The binder covers a largely hydrophobic surface of FtsE, the ATP-binding protein of a cell division transporter, here from Bacteroidota. This surface combines exposed β-strands with neighbouring helices and loops. The binder, a 73-residue miniprotein, lays its own two strands alongside the target's and flanks them with two helices.

Target sequence: MSNAILELKNASIFQGESLVLSDVNVEINKGGEFVYLIGKTGTGKSSFMKTLYGDLPLTKGEGHIVDFNLKTLKEKEIPFLRRKLGVVFQDFKLLPDRTINDNLIFVLKATGWKVKAEMNTRVEEVLNKVDMKTKGFKYPHELSGGEQQRVAIARALLNNPELILADELPVI

Starting binder: DEKKEFFKEFLETIEKAAKDLDKGPVILISFKNFLLNPKSKDKKDFDIPLFKSKPNEKIEEVLEKLIEFIEKL

Predicted complex (target, then binder):
């Protein structure tokens, strides 16, 4: 039994055949708190986050995130892994061809939700949590940068995640 | 300074929104220009420097402590 929500042991991360990160050790335990990954830039930050999100396989070392084994992670397990995760990107990556509501519905469908009424209710709930209740009908270009940030946070909250990954935030 | 205000607003928004969840999620924050040892030539084991804060701490105090932590790296 482990209290860790994220644990990497001697993990090496590859992008193709290129070694990007070598012998990474991380331990983050359960419990509501903010954990800050600190360091100057390299080329591996994106690959590190992609490994945690199931976009890159972990082939060397050991790793577990939200009770999933990253080294043995099967493709059919990825939607369930991502349901326990939320992700906030610096550029927010909202889909520009649809409304905010439809952006959030897209995520719910991708993470296994089936009932439209339940999805609509959840979208309204998370938008309300970030003070965007009345703006679900808008397109991303109709929002300020701060409003887009709030939508990205709401998107991360959709599945009541155990761990939120905020990737590539500006250095302070 | 604009980056500090952007980051402060991010923390305030997510902390407020996450308060409606039970224990709240762990929030893992990765900064632009974060270095995790991109290649190993003479590499020994590398730990990632971690700083932690709790919900409901004053954001300005958290930022001051974070800056101090970074300056010691």
């Amino acid at each position: 039994m482990s209290n860790a929500i994220l644990e990497l042991k001697n993990a090496s991360i590859f992008q193709g055949e290129s070694l990007v990160l070598s012998d990474v050790n991380v331990e983050i335990n359960k419990g509501g708190e903010f954990v800050y990954l600190i360091g100057k830039t390299g080329t591996g930050k994106s690959s590190f986050m992609k490994t945690l999100y199931g976009d890159l396989p972990l082939t060397k070392g050991e790793g577990h995130i939200v009770d999933f084994n990253l080294k043995t992670l099967k493709e059919k397990e990825i939607p369930f892994l991502r349901r326990k995760l939320g992700v906030v990107f610096q550029d927010f990556k909202l889909l520009p061809d649809r409304t905010i509501n439809d952006n959030l519905i897209f995520v719910l469908k991708a993470t296994g939700w089936k009932v439209k009424a339940e999805m609509n209710t959840r979208v309204e709930e998370v938008l309300n949590k970030v003070d965007m209740k009345t703006k679900g009908f808008k397109y991303p270009h109709e929002l300020s940068g701060g409003e887009q940030q709030r939508v990205a946070i709401a998107r991360a909250l959709l599945n009541n995640p155990e761990l939120i990954l905020a990737d590539e935030l500006p250095v302070i | 300074d604009e980056k500090k205000e952007f980051f402060k607003e991010f923390l305030e928004t997510i902390e407020k929104a996450a308060k409606d969840l039970d224990k709240g999620p762990v929030i893992l924050i990765s900064f632009k220009n974060f270095l995790l040892n991109p290649k190993s030539k003479d590499k020994k084991d590398f730990d990632i420097p971690l700083f932690k804060s709790k919900p409901n701490e004053k954001i300005e105090e958290v930022l001051e402590k974070l800056i101090e932590f970074i300056e010691k790296l």

All structures and binding effects here are computed, so treat them as plausible estimates rather than measurements. Each round mutates the incumbent, the best binder so far.

## Round 1: K3A

For the K3A variant, the predicted strength of binding stays about the same. In the binder's first helix, alanine reaches target P170 just as lysine does, suggesting that neither length nor charge matters much here. The starting design remains the incumbent.

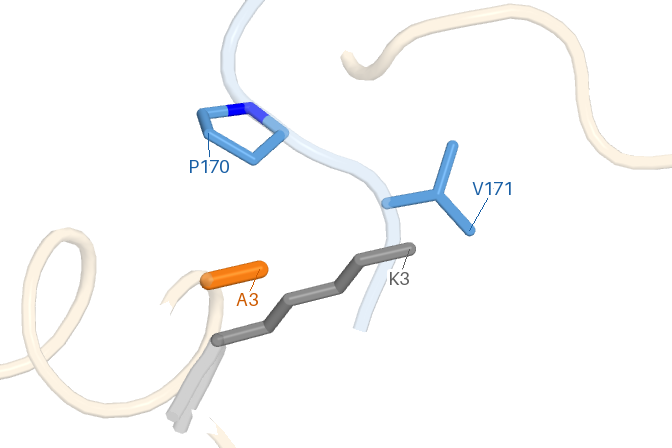
K3A beside target P170 and V171, with the old side chain gray, the new one orange and target residues blue. In every panel, a dashed line is a polar contact in that particular model; the description keeps to bonds found in a majority of the models.

## Round 2: L66A

With L66A, modelled binding deteriorates relative to the incumbent. The leucine extends from the second helix onto target Y36 and I172, and shortening it may remove hydrophobic support. The variant's placement is too uncertain to confirm that explanation. Leucine stays.

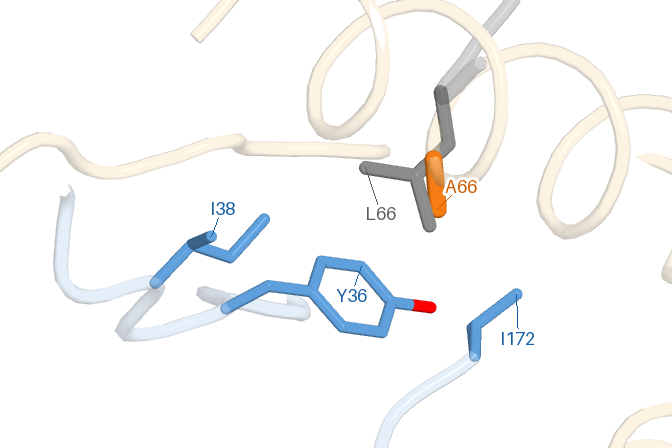
L66A with target Y36, I38 and I172.

## Round 3: L11W

After L11W, the predicted affinity is essentially the same. Tryptophan preserves this first-helix position's contact with target F34 and adds a hydrogen bond to target Y36. There seems to be room for a large ring, but no net reward, so it is not kept.

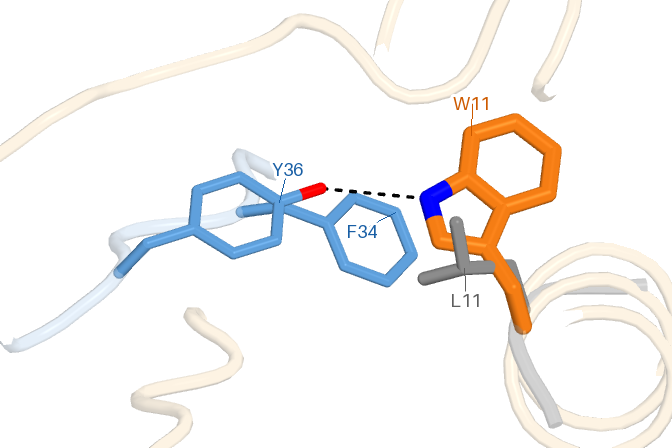
L11W with target F34 and Y36.

## Round 4: E15Q, P49Y and I59A

The binder carrying E15Q, P49Y and I59A is predicted to outperform the incumbent. In the first helix, neutral Q15 settles against target F34, which the glutamate only grazes. In the second strand, Y49 keeps proline's backbone hydrogen bond with target I38. Position 59, in the second helix, has no lasting target contact before or after.

Removing a charge beside an aromatic ring could help, as could replacing a proline in a strand, but the effects cannot be separated. All three mutations carry forward.

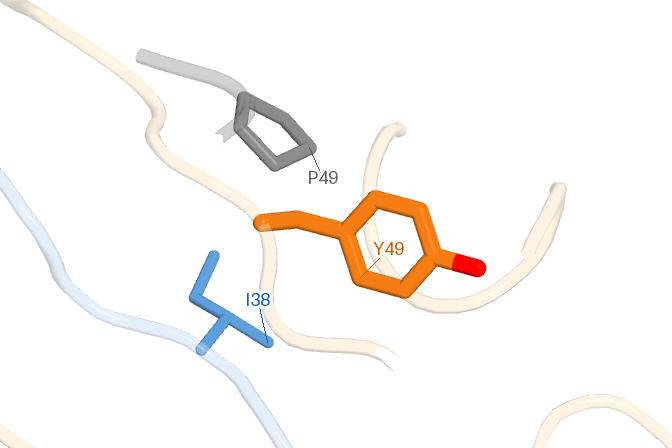
P49Y beside target I38.

## Round 5: V26N

The V26N variant shows little change in predicted binding. This first-strand residue retains its backbone hydrogen bonds with target E162 and I164. Asparagine gives up contact with target L163, meets I28 and G32, and hydrogen bonds to the backbone of N29 and G32. The exchange appears roughly even, and valine stays.

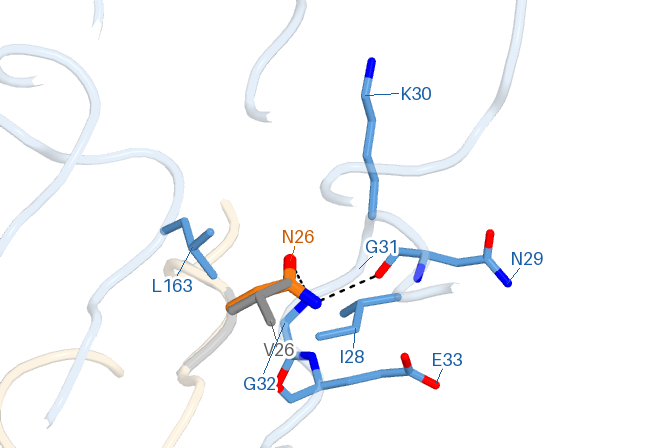
V26N among target I28, N29, K30, G31, G32, E33 and L163.

## Round 6: F6W, F10R and F51V

For the variant combining F6W, F10R and F51V, the computed strength of binding shrinks. In the first helix, W6 leaves target F92 and Q149 and lies against P170 and V171. R10 hydrogen bonds to target Q149 but loses phenylalanine's contacts with I153, A166 and L169. In the second strand, V51 keeps its backbone bond to target Y36, while its side chain shifts from that ring to I38.

Putting a charge into the hydrophobic site around binder F10 is a plausible cause, although no mutation is tested alone. All three are dropped.

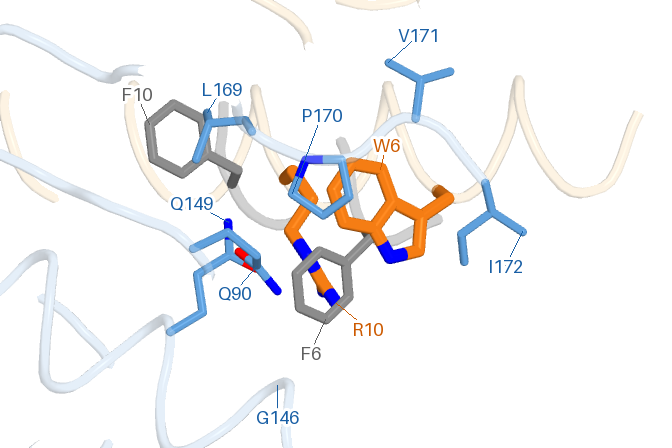
F10R and F6W near target Q90, G146, Q149 and L169 through I172.

## Round 7: F31L

With F31L, predicted binding improves over the incumbent. At the end of the first strand, phenylalanine rests on target Y36. Leucine touches target I38 and V171, keeps the backbone hydrogen bond to K45, and adds one with L37. A smaller, flexible hydrophobic side chain may let the strand sit better against its neighbour. F31L joins the incumbent.

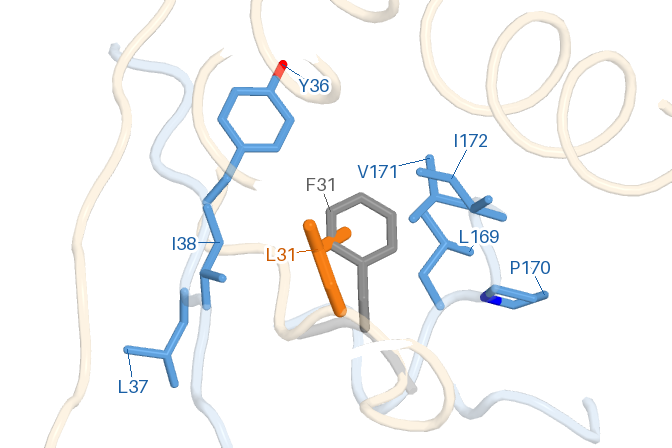
F31L amid target Y36, L37, I38 and L169 through I172.

## Round 8: A18I

After A18I, the predicted affinity is higher. Alanine, near the end of the first helix, makes no consistent target contact, whereas isoleucine reaches target F34. The larger side chain probably fills spare space beside that ring, extending the hydrophobic face formed by binder L11 and I14. A18I is carried forward.

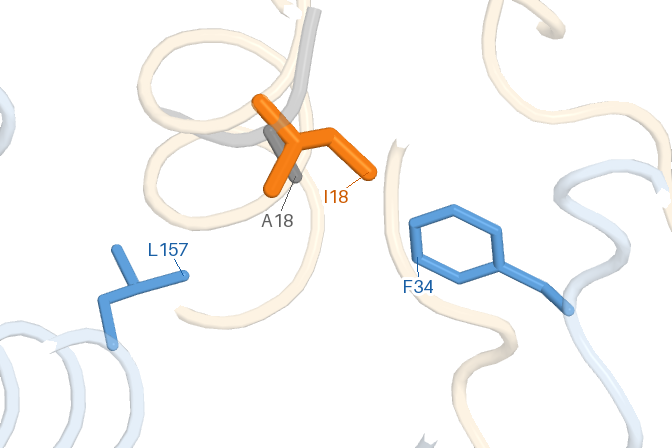
A18I with target F34 and L157.

## Round 9: K3I

The binder carrying K3I roughly matches the incumbent in modelled binding. Lysine now touches target I172, and isoleucine adds P170 and V171. Together with round 1, this suggests a permissive position where extra contact buys little. Lysine stays.

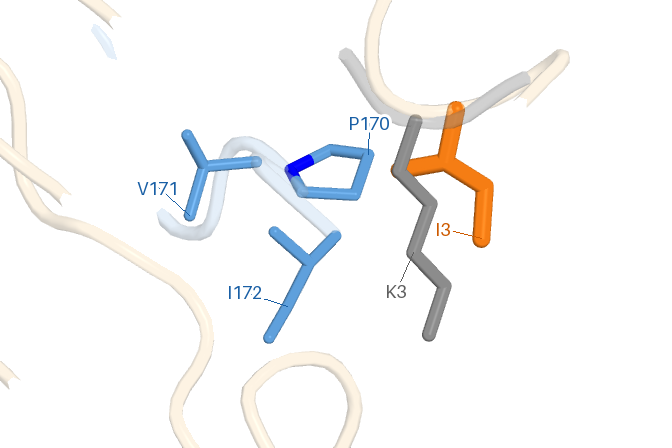
K3I beside target P170, V171 and I172.

## Round 10: K44D, F46R and F51R

The variant with K44D, F46R and F51R shows essentially unchanged predicted binding. In the loop before the second strand, position 44 loses a marginal contact with target K40, while position 46 leaves target V20 and L21 and only brushes S22. R51 preserves the backbone bond with target Y36 and, like valine earlier, moves its side chain to I38.

Neither phenylalanine seems indispensable, though gains and losses could cancel. None of these mutations is kept.

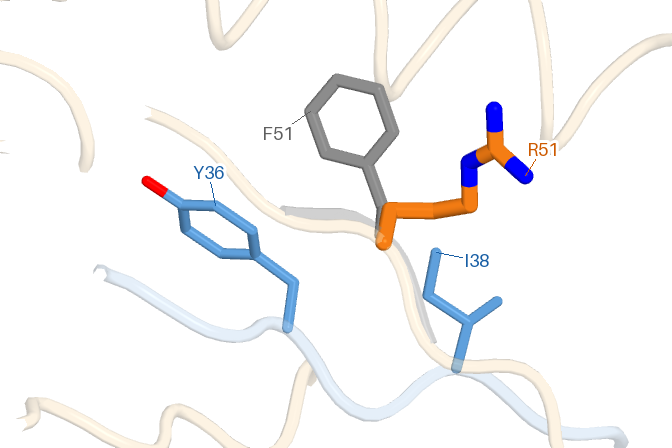
F51R with target Y36 and I38.

## Round 11: F6M

For the F6M variant, the expected strength of binding holds about steady. Phenylalanine nestles among target F92, Q149, L169 and P170, while methionine only skims the first two. The contacts do not explain why this loss costs so little. The incumbent stands.

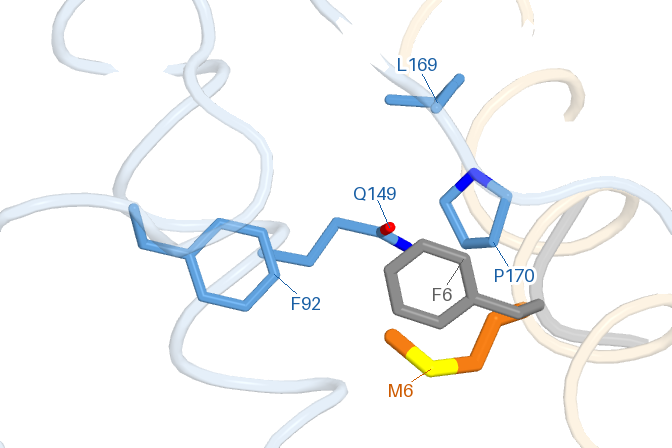
F6M among target F92, Q149, L169 and P170.

## Round 12: K16L

With K16L, computed binding remains about level with the incumbent. This first-helix lysine forms a salt bridge with target D131, whereas leucine makes only glancing contact with target K129. The bridge may be worth little, as is common for ion pairs exposed to water. Lysine is retained.

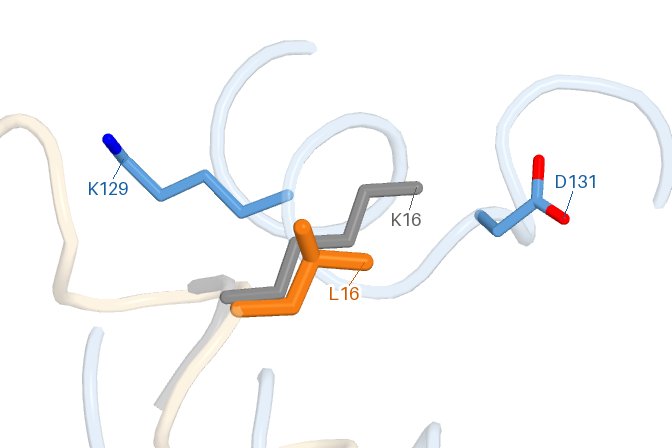
K16L near target K129 and D131.

## Round 13: P25D

After P25D, the predicted affinity is lower. Proline, just before the first strand, lies against target E162, L163 and I164. Aspartate loses these contacts and forms a backbone hydrogen bond with target E33, while binder V26 loses its backbone bond with target E162.

Proline's rigid ring probably helps position the strand, and a negative charge may be unwelcome near two target glutamates. The mutation is discarded.

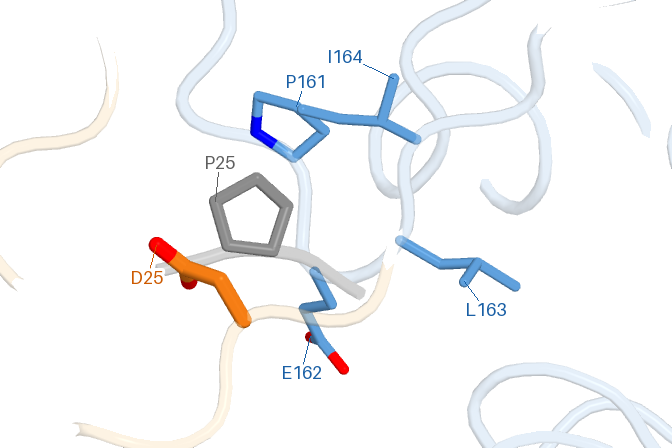
P25D beside target P161, E162, L163 and I164.

## Round 14: K16E

The binder carrying K16E is predicted to bind about as well as the incumbent. Glutamate loses the salt bridge to target D131 and finds no stable partner. Since even charge reversal is tolerated, the bridge again looks dispensable. The incumbent is unchanged.

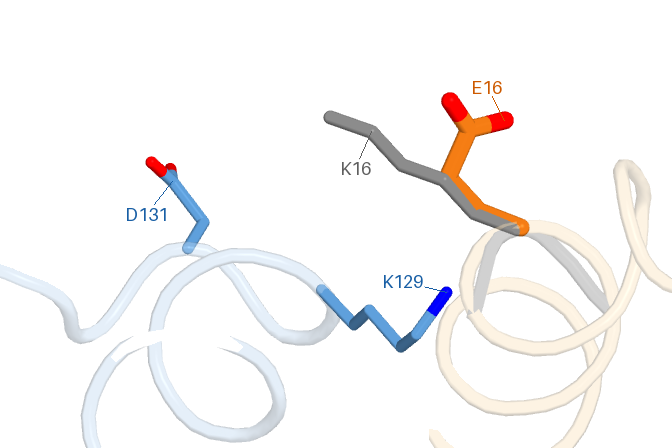
K16E near target K129 and D131.

## Round 15: F6Y

The F6Y variant shows much the same predicted binding. Tyrosine preserves the contacts with target F92, Q149, L169 and P170, and its hydroxyl adds no evident partner. Phenylalanine stays.

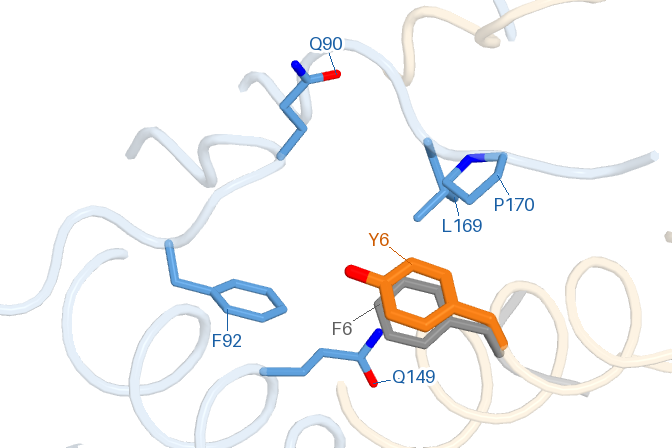
F6Y among target Q90, F92, Q149, L169 and P170.

## Round 16: V26A

For the V26A variant, the modelled strength of binding is roughly maintained. Alanine sheds contacts with target I5, K30 and L163 but keeps the backbone bonds with E162 and I164. As with asparagine, backbone pairing seems to matter more than the side chain. Valine is retained.

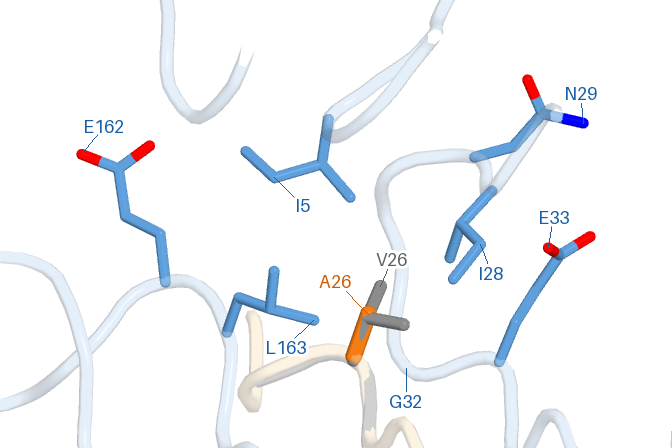
V26A with target I5, I28, N29, G32, E33, E162 and L163.

## What the predictions favor

The best design is the incumbent from round 8, carrying E15Q, A18I, F31L, P49Y and I59A. It has a confidently modelled interface and is predicted to bind far better than the starting design.

Final binder: DEKKEFFKEFLETIQKAIKDLDKGPVILISLKNFLLNPKSKDKKDFDIYLFKSKPNEKAEEVLEKLIEFIEKL

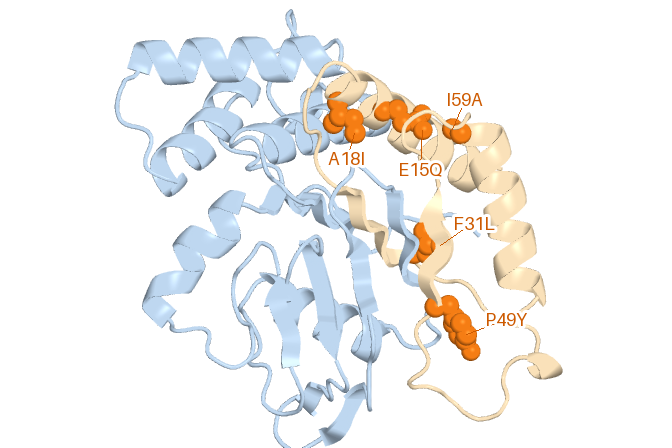
The final complex, with the target pale blue, the binder pale orange and side chains changed from the start as orange spheres.

The predictions favor a binder that completes the target's sheet. Binder residues 26 to 32 pair with the target backbone between E162 and L169 on one side and between E33 and L37 on the other. Residues 49 to 53 pair along target F34 to I38. Proline suits binder position 25, and leucine is preferred to phenylalanine at 31.

Around that sheet, the models favor hydrophobic cover. Binder L11, I14 and I18 meet target F34, with isoleucine preferred to alanine at 18. Binder F10 sits among target V88, I153, A166 and L169, and binder L66 covers target Y36. Q15, Y49 and A59 are supported only as a group.

Binder positions 3, 6, 16 and 26 tolerate the single substitutions tried, and extra polar bonds at 11 or 26 bring no predicted gain. Avoid aspartate at 25, alanine at 66 and the combination of F6W, F10R and F51V, in which the charge at 10 is the likeliest, though unproven, liability.